Engineer: The target is organic hydroperoxide resistance protein: MTQSGQTLYTGKTHTTGGRDGAARSDDGRLDVRLSSPGSSGSGTNPEQLFAAGWSACFISAIGFAARASKIALPPDLAVDAEVDLANSEGAYFLRARLNVSLPGVDTETARALVDTAHLNCPYSKVTRGNLDVEINLV

The starting minibinder is: SSEEDRKRFEELKKRFYEAIDTDLKEARRIFRQMFEIAERTGDEEFMEQAQKLSLILLAKFKERQ

Predicted structure:
């Protein structure tokens, strides 16, 4: 589905080599090597990049939910994301787990915050229906 | 079916509003069922409504504290 709303930001990258290569943004803010998981290379990979991007988006979405409800967030709020590259009958696909730490926030409030974030986060929206994801409180 | 999901979602929404001021535990339980429908279907209207209800629920949790 294509949405035509106002564009607020466009991230631009140039990527070569695939899982043995490099990715760079046009403004130099992203400049990484790419290596296959389990290879001898020291580069990152699409799964780690996806995990980091979703985690950053998700933390921002928690922030929005908390501000809208005047709930204070701990300064050490964190997301430890796990993204699987999986294969079934020759088809590759992804699975994910977002392990969210909200120290000092009671469990009921924390669950409501992460549920709200999952409804609003653009990464959550784009993956919905296409990826098994768990949002855990740790 | 999407018609069955819509009917169930609207029923749950009415029950949420009936519970939110008197039985916060029940309101949370109802919200979780609505969240599951929104997550499973990806329906944008369900997601928008669920988000609005989640903010109401959060406000009630804040008041309790």
């Amino acid at each position: 589905m294509t949405q035509s709303g106002q564009t607020l930001y466009t991230g631009k990258t140039h990527t070569t080599g695939g899982r043995d290569g490099a990715a760079r943004s046009d403004d130099g803010r992203l400049d990484v090597r790419l290596s296959s998981p389990g290879s001898s290379g020291s580069g990152t990979n699409p799964e780690q990049l996806f995990a980091a991007g979703w985690s950053a988006c998700f933390i921002s979405a928690i922030g929005f939910a908390a501000r809208a409800s005047k709930i204070a967030l701990p300064p050490d709020l964190a997301v430890d994301a796990e993204v699987d590259l999986a294969n079934s009958e020759g088809a590759y696909f992804l699975r994910a787990r977002l392990n969210v730490s909200l120290p000092g926030v009671d469990t009921e409030t924390a669950r409501a915050l992460v549920d709200t974030a999952h409804l609003n986060c653009p990464y959550s929206k784009v993956t919905r229906g296409n990826l098994d994801v768990e949002i855990n409180l740790v | 079916s999407s018609e069955e999901d819509r009917k169930r979602f609207e029923e749950l929404k009415k029950r949420f509003y009936e519970a939110i001021d008197t039985d916060l535990k029940e309101a949370r339980r109802i919200f979780r069922q609505m969240f599951e429908i929104a997550e499973r279907t990806g329906d944008e209207e369900f997601m928008e409504q669920a988000q609005k209800l989640s903010l109401i629920l959060l406000a009630k949790f804040k008041e309790r504290q």

Analyst: All structures and outcomes here come from computational predictions, not from measurements.

Engineer: In the binder's third helix, A59 grazes target S69, and F61 rests against target E108, T109 and A112. Does the A59K/F61L variant bind more tightly than the starting design?

Analyst: Yes, far more tightly in the prediction, so it becomes the reference for further substitutions. K59 meets target S69, while L61 keeps only E108. Binder L58 also gains target T116, and binder K62 gains I71. The helix may settle better against the target, though neither substitution can be credited alone.

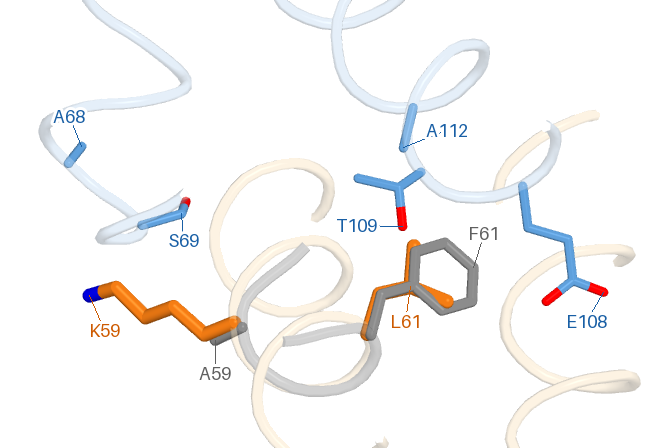
A59K/F61L, with old side chains gray, new ones orange, and target residues including S69, E108 and A112 blue. In every panel, a dashed line is a polar contact in that particular model; the description keeps to bonds found in a majority of the models.

Engineer: Binder L55, in the same helix, only skims target A65, A68, S69 and T116. Would L55F be a gain or a loss for binding?

Analyst: A predicted gain, making this the reference. F55 lies against target F64, A65, A68 and T116, although binder K59 loses S69. The larger ring probably fills a mostly nonpolar patch that leucine can hardly reach.

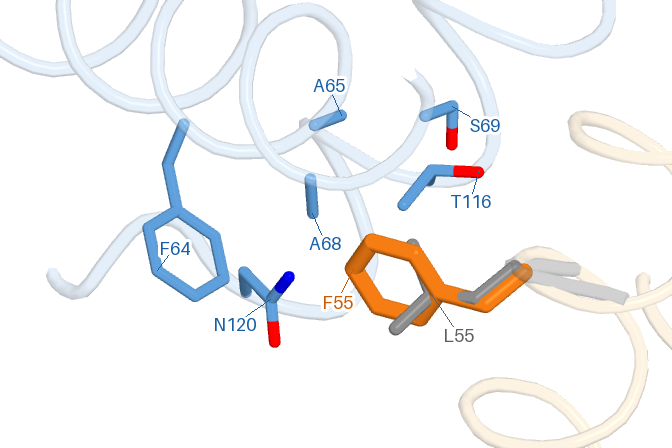
L55F beside target F64, A65, A68 and T116.

Engineer: F35, in the binder's second helix, touches target D115, H118 and L119. Is F35Y harmful or helpful?

Analyst: Neither, by the prediction, so the reference stays. Y35 keeps target D115 and L119 but loses H118. The ring seems to do the work, with no net benefit from the hydroxyl.

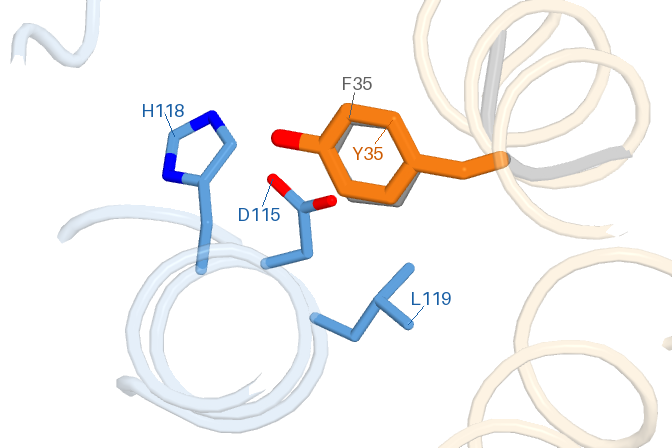
F35Y beside target D115, H118 and L119.

Engineer: Binder R32 forms a salt bridge with target D115 and lies against the like-charged R111. Binder L58 nestles among target I71, A112, L113 and T116. Is R32Q/L58S a weaker or stronger partner?

Analyst: Much weaker, the prediction suggests. The variant has no reliable placement, so its contacts are unknown. Removing a charge pair and a hydrophobic anchor could each contribute.

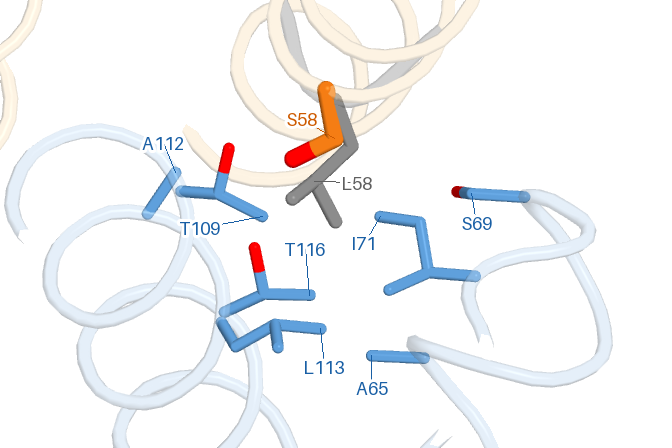
L58S overlaid on the reference's pose, near target I71, A112, L113 and T116.

Engineer: Binder F35 contacts target D115, H118 and L119, and binder L61 contacts E108. I'm curious whether F35N/L61Y leaves the target bound more firmly.

Analyst: No, far less firmly, as modelled. Y61 adds target A112, but N35 scarcely reaches D115 and L119, and binder R32 no longer rests against D115. Losing the ring at 35 is a plausible cause, though the pair does not isolate it.

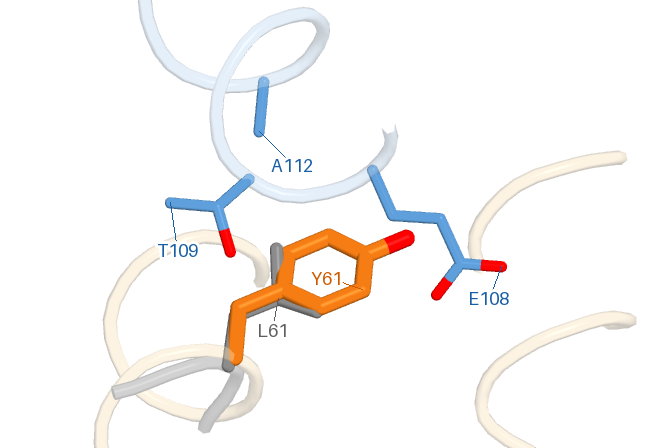
L61Y beside target E108, T109 and A112.

Engineer: Binder L57 brushes target A112, and the binder's last residue, Q65, hydrogen-bonds to target D106. Would L57A/Q65M be a step backward?

Analyst: Yes, predicted binding worsens. A57 makes no lasting contact, and M65 only grazes target I71. Binder R64 loses its bridge to D106 and binder L58 loses I71, although binder R28 gains a hydrogen bond to the target's E108 backbone. Releasing D106 may loosen this end of the binder.

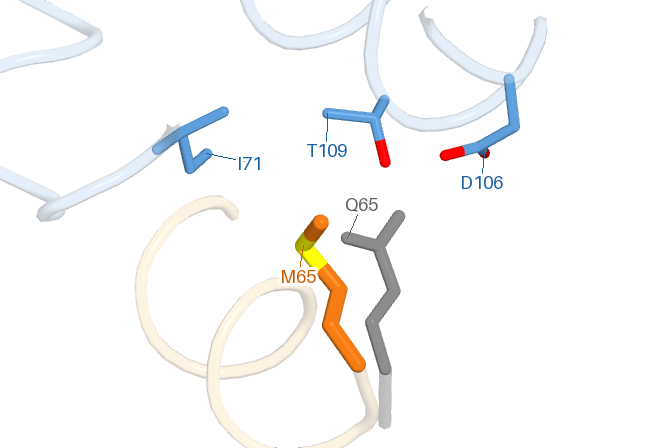
Q65M near target I71, D106 and T109.

Engineer: Binder K62 touches target K70 and I71 and hydrogen-bonds to the K70 backbone. Does K62A bind more tightly than the reference?

Analyst: No, about as tightly in the prediction, so it is not kept. A62 retains target I71, and binder K59 regains S69. The hydrogen bond appears dispensable, perhaps because water can replace it.

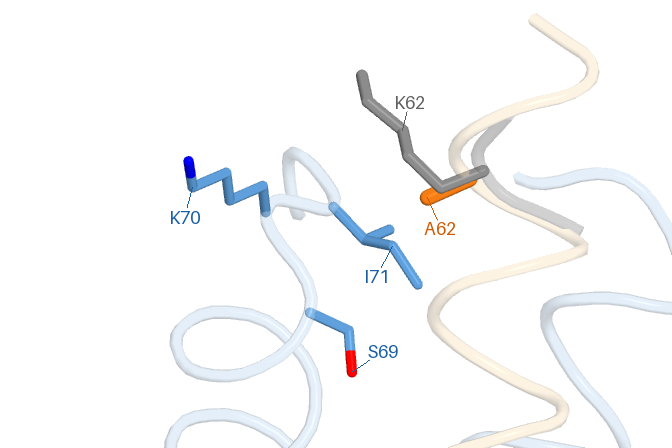
K62A beside target S69, K70 and I71.

Engineer: Binder F35 covers target D115, H118 and L119, while binder F55 covers F64, A65, A68 and T116. Would F35L/F55V be a gain or a loss?

Analyst: A large computed loss. L35 keeps target D115 and L119, but V55 merely skims S69. Binder F31 also loses D115, and binder R64 its bridge to E108. Both replacements are hydrophobic, so size and shape probably matter at one or both positions.

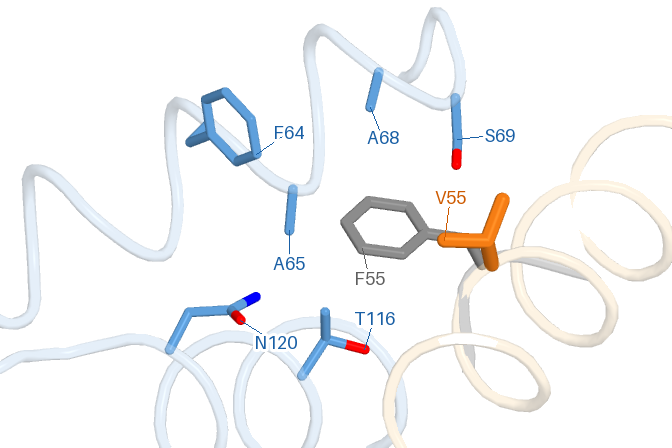
F55V near target F64, A65, A68, S69 and T116.

Engineer: With binder F35 on that same patch and binder L58 among target I71, A112, L113 and T116, is F35N/L58I harmful or helpful?

Analyst: Very harmful, according to the prediction. I58 trades target I71 for S69 and keeps the rest. N35 again hardly reaches target D115 and L119, and binder R32 again sits less snugly at D115. That repetition points toward F35N, without clearing L58I.

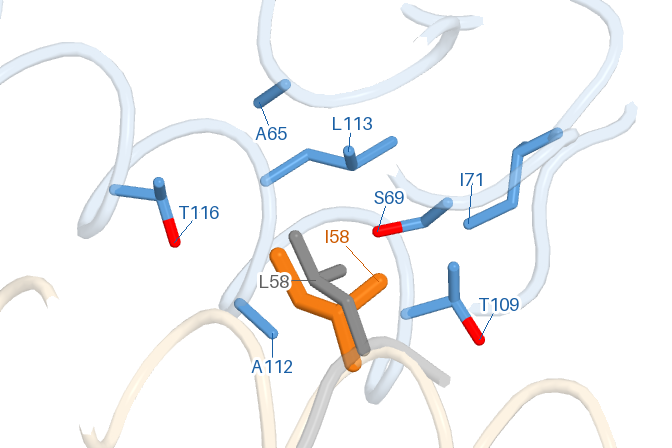
L58I among target S69, I71, A112, L113 and T116.

Engineer: Early in the binder's third helix, M47 touches target L119 and R128, and Q51 hydrogen-bonds to target N120. Is M47L/Q51L a weaker or stronger partner?

Analyst: Stronger, the prediction suggests, and it becomes the reference. L47 keeps only target R128, while L51 gives up the hydrogen bond to lie against L119 and N120. Nonpolar cover for L119 may outweigh that bond, though the two substitutions cannot be separated.

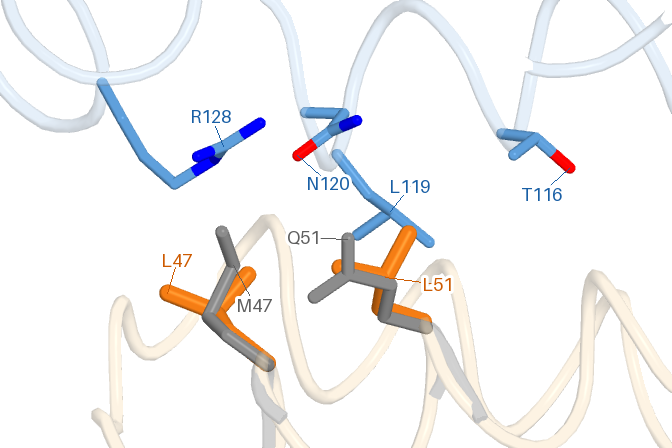
M47L/Q51L beside target L119, N120 and R128.

Engineer: Binder R28, in the second helix, forms a salt bridge with target E108, and binder F35 meets D115, H118 and L119. I'd appreciate your view on whether R28Y/F35Y holds the target more firmly.

Analyst: No, about as firmly, as modelled, and the reference stands. Y28 touches target E108 and R111, and Y35 loses H118. Binder K59 regains S69, and binder K25 now bridges to E108, possibly standing in for the arginine.

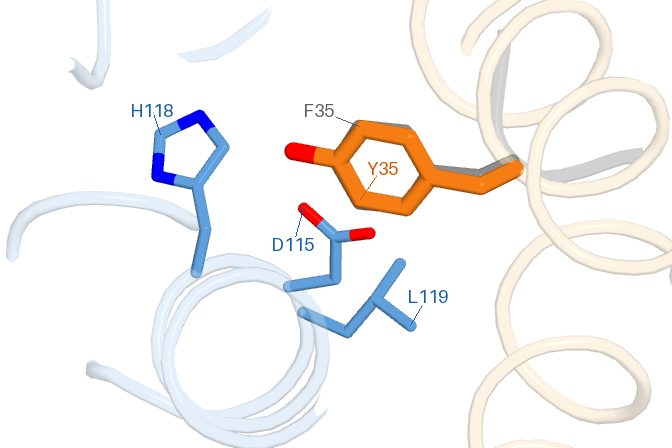
F35Y with target D115, H118 and L119.

Engineer: Binder R28 pairs with target E108, and binder K62 meets K70 and I71. Would R28Y/K62A be a step backward?

Analyst: No, predicted binding more or less stands still. Y28 meets target E108 and R111, and A62 keeps I71. Binder Q65 loses its bond to D106, but binder K25 picks up E108 and binder K59 picks up S69, which may compensate.

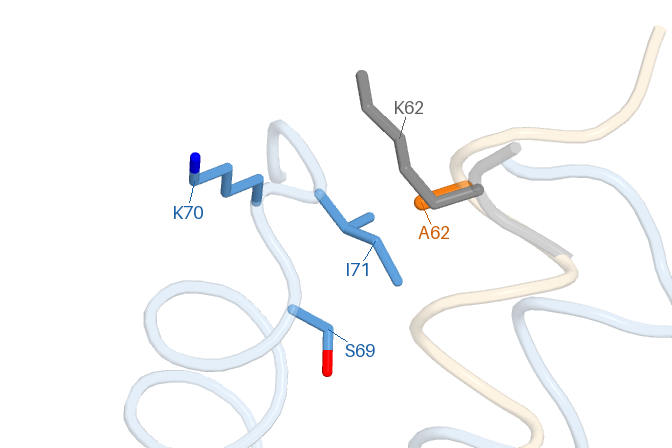
K62A with target S69, K70 and I71.

Engineer: Binder L58 sits among target I71, A112, L113 and T116, and binder L61 touches E108. Does L58P/L61F bind more tightly than the reference?

Analyst: No, far less tightly in the prediction, with no dependable arrangement to read contacts from. Proline is the likelier culprit, since it removes leucine's bulk and lacks the backbone NH that a helix needs.

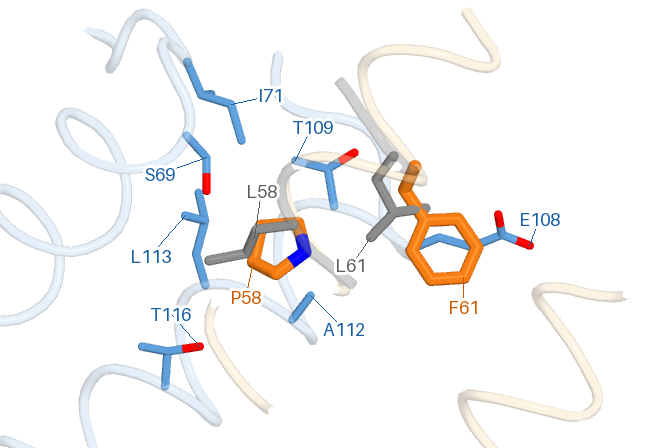
L58P/L61F near target I71, E108, A112, L113 and T116.

Engineer: Binder F35 still contacts target D115, H118 and L119. Would F35Y alone be a gain or a loss in this reference?

Analyst: Neither one, as computed. Y35 again keeps target D115 and L119 without H118, so either ring seems to serve.

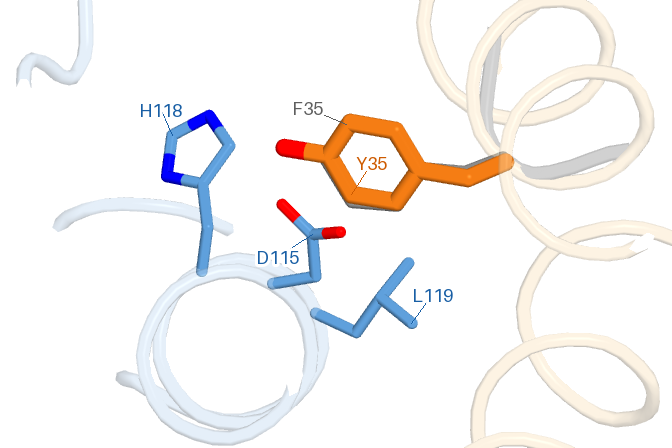
F35Y next to target D115, H118 and L119.

Engineer: Binder F35 covers the target patch around L119, and binder L58 the one around A112 and L113. Is F35S/L58N harmful or helpful?

Analyst: Very harmful, the prediction indicates. S35 only brushes target L119. N58 keeps A112 and hydrogen-bonds to T116, but loses I71 and L113. A polar bond probably cannot repay so much lost nonpolar contact.

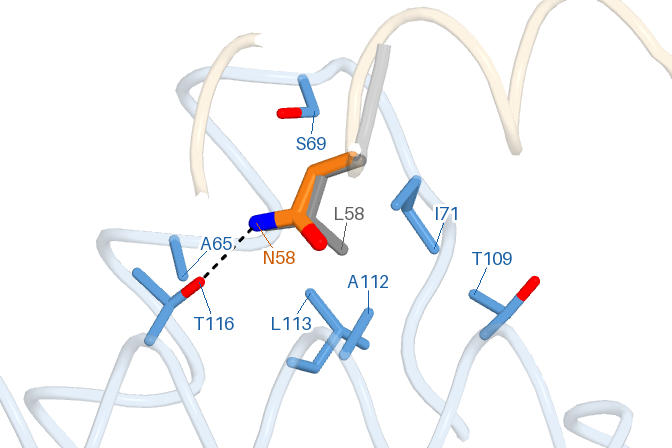
L58N near target I71, A112, L113 and T116.

Engineer: Binder R28 bridges to target E108, while binder E44, in the third helix, has no consistent target contact. Is R28M/E44T a weaker or stronger partner?

Analyst: Apparently neither, as modelled. M28 still leans on target E108 without a charge, and T44 stays clear of the target. The salt bridge from position 28 looks optional.

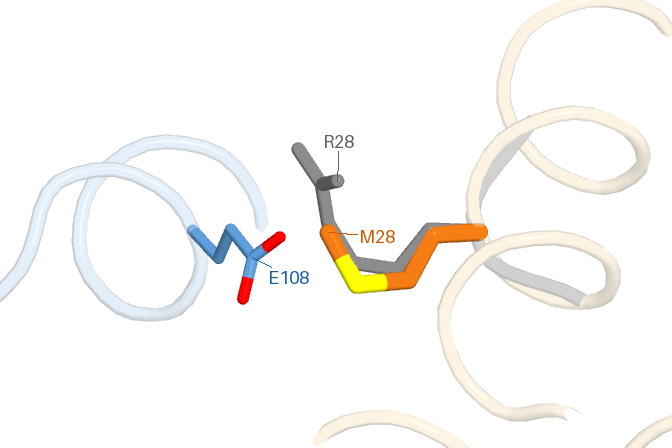
R28M beside target E108.

Engineer: Binder R32 touches target R111 and bridges to D115, and binder K62 meets K70 and I71. I wonder whether R32F/K62M leaves the target bound more firmly.

Analyst: No, far less firmly in the prediction. F32 hardly reaches target D115, and M62 keeps only I71. Since alanine is tolerated at 62, losing the arginine and its salt bridge is the likelier cause.

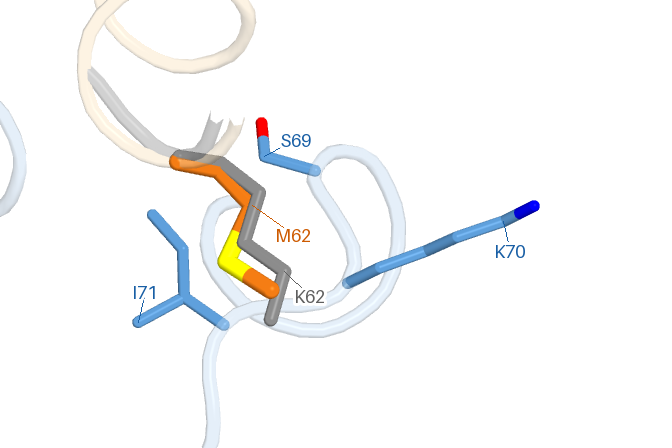
K62M beside target S69, K70 and I71.

Engineer: Binder F35 lies on target D115, H118 and L119, and binder K62 on K70 and I71. Would F35Y/K62A be a step backward?

Analyst: No, more like standing still for predicted binding. Y35 loses target H118 and A62 loses K70, while binder K59 gains S69 and binder Q65 loses its bond to D106. These contacts seem to count for little overall.

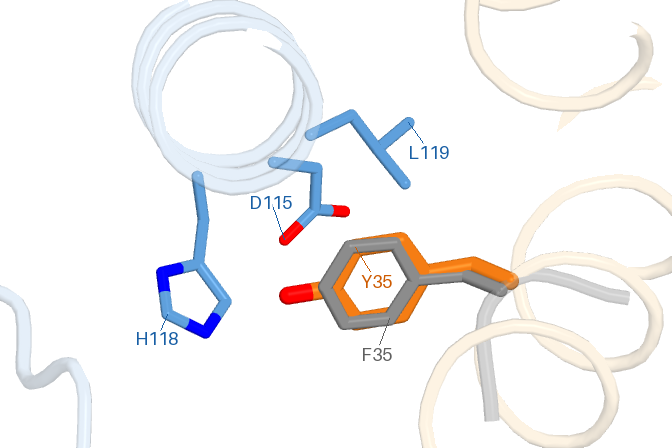
F35Y alongside target D115, H118 and L119.

Engineer: Binder E39, in the second helix, hydrogen-bonds to target H118 and lies against R128 in a salt bridge. Binder L61 touches target E108. Does E39D/L61T bind more tightly than the reference?

Analyst: No, far less tightly, as computed. D39 keeps only the bridge to target R128, T61 shifts to T109, and binder R64 loses its bridges to D106 and E108. Aspartate may be too short, and threonine may unsettle the helix end. Either could be responsible.

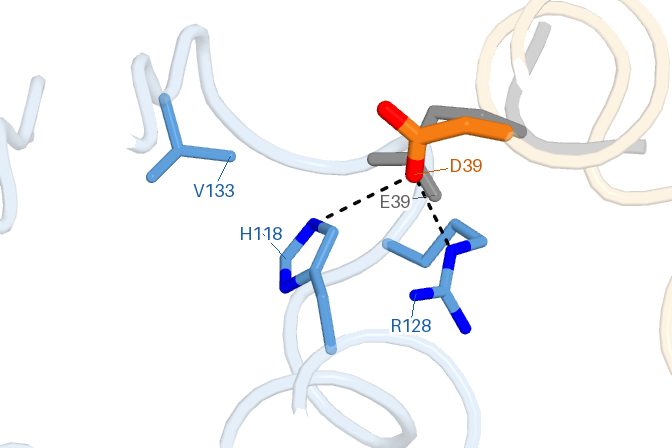
E39D near target H118, R128 and V133.

Engineer: Which design comes out best overall?

Analyst: The one carrying M47L/Q51L/L55F/A59K/F61L, predicted to bind far better than the start, with a confidently modelled interface: SSEEDRKRFEELKKRFYEAIDTDLKEARRIFRQMFEIAERTGDEEFLEQALKLSFILLKKLKERQ

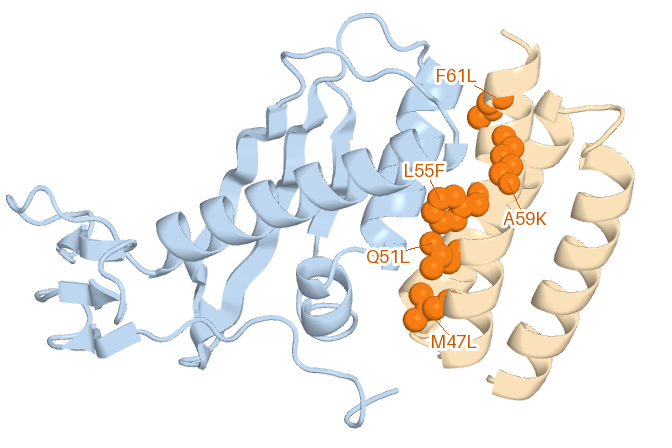
The final complex, with the target pale blue, the binder pale orange, and side chains that differ from the start as orange spheres.

Engineer: What does this target want from a binder?

Analyst: The predictions favor a hydrophobic center. On the binder, that means phenylalanine at 55 against target F64, A65 and A68, leucine at 58 among I71, A112, L113 and T116, and phenylalanine or tyrosine at 35 over D115 and L119. Binder L47 with L51, and K59 with L61, are favored as pairs.

Around that center, they favor keeping binder R32 against target D115, binder E39 against H118 and R128, and binder R64 and Q65 near D106. Binder positions 28 and 62 are more forgiving.

They disfavor small or polar residues in the center, proline in the third helix, loss of the charge at 32 and a shorter acid at 39. Each of these warnings comes from paired substitutions, so the blame on any single one is an inference.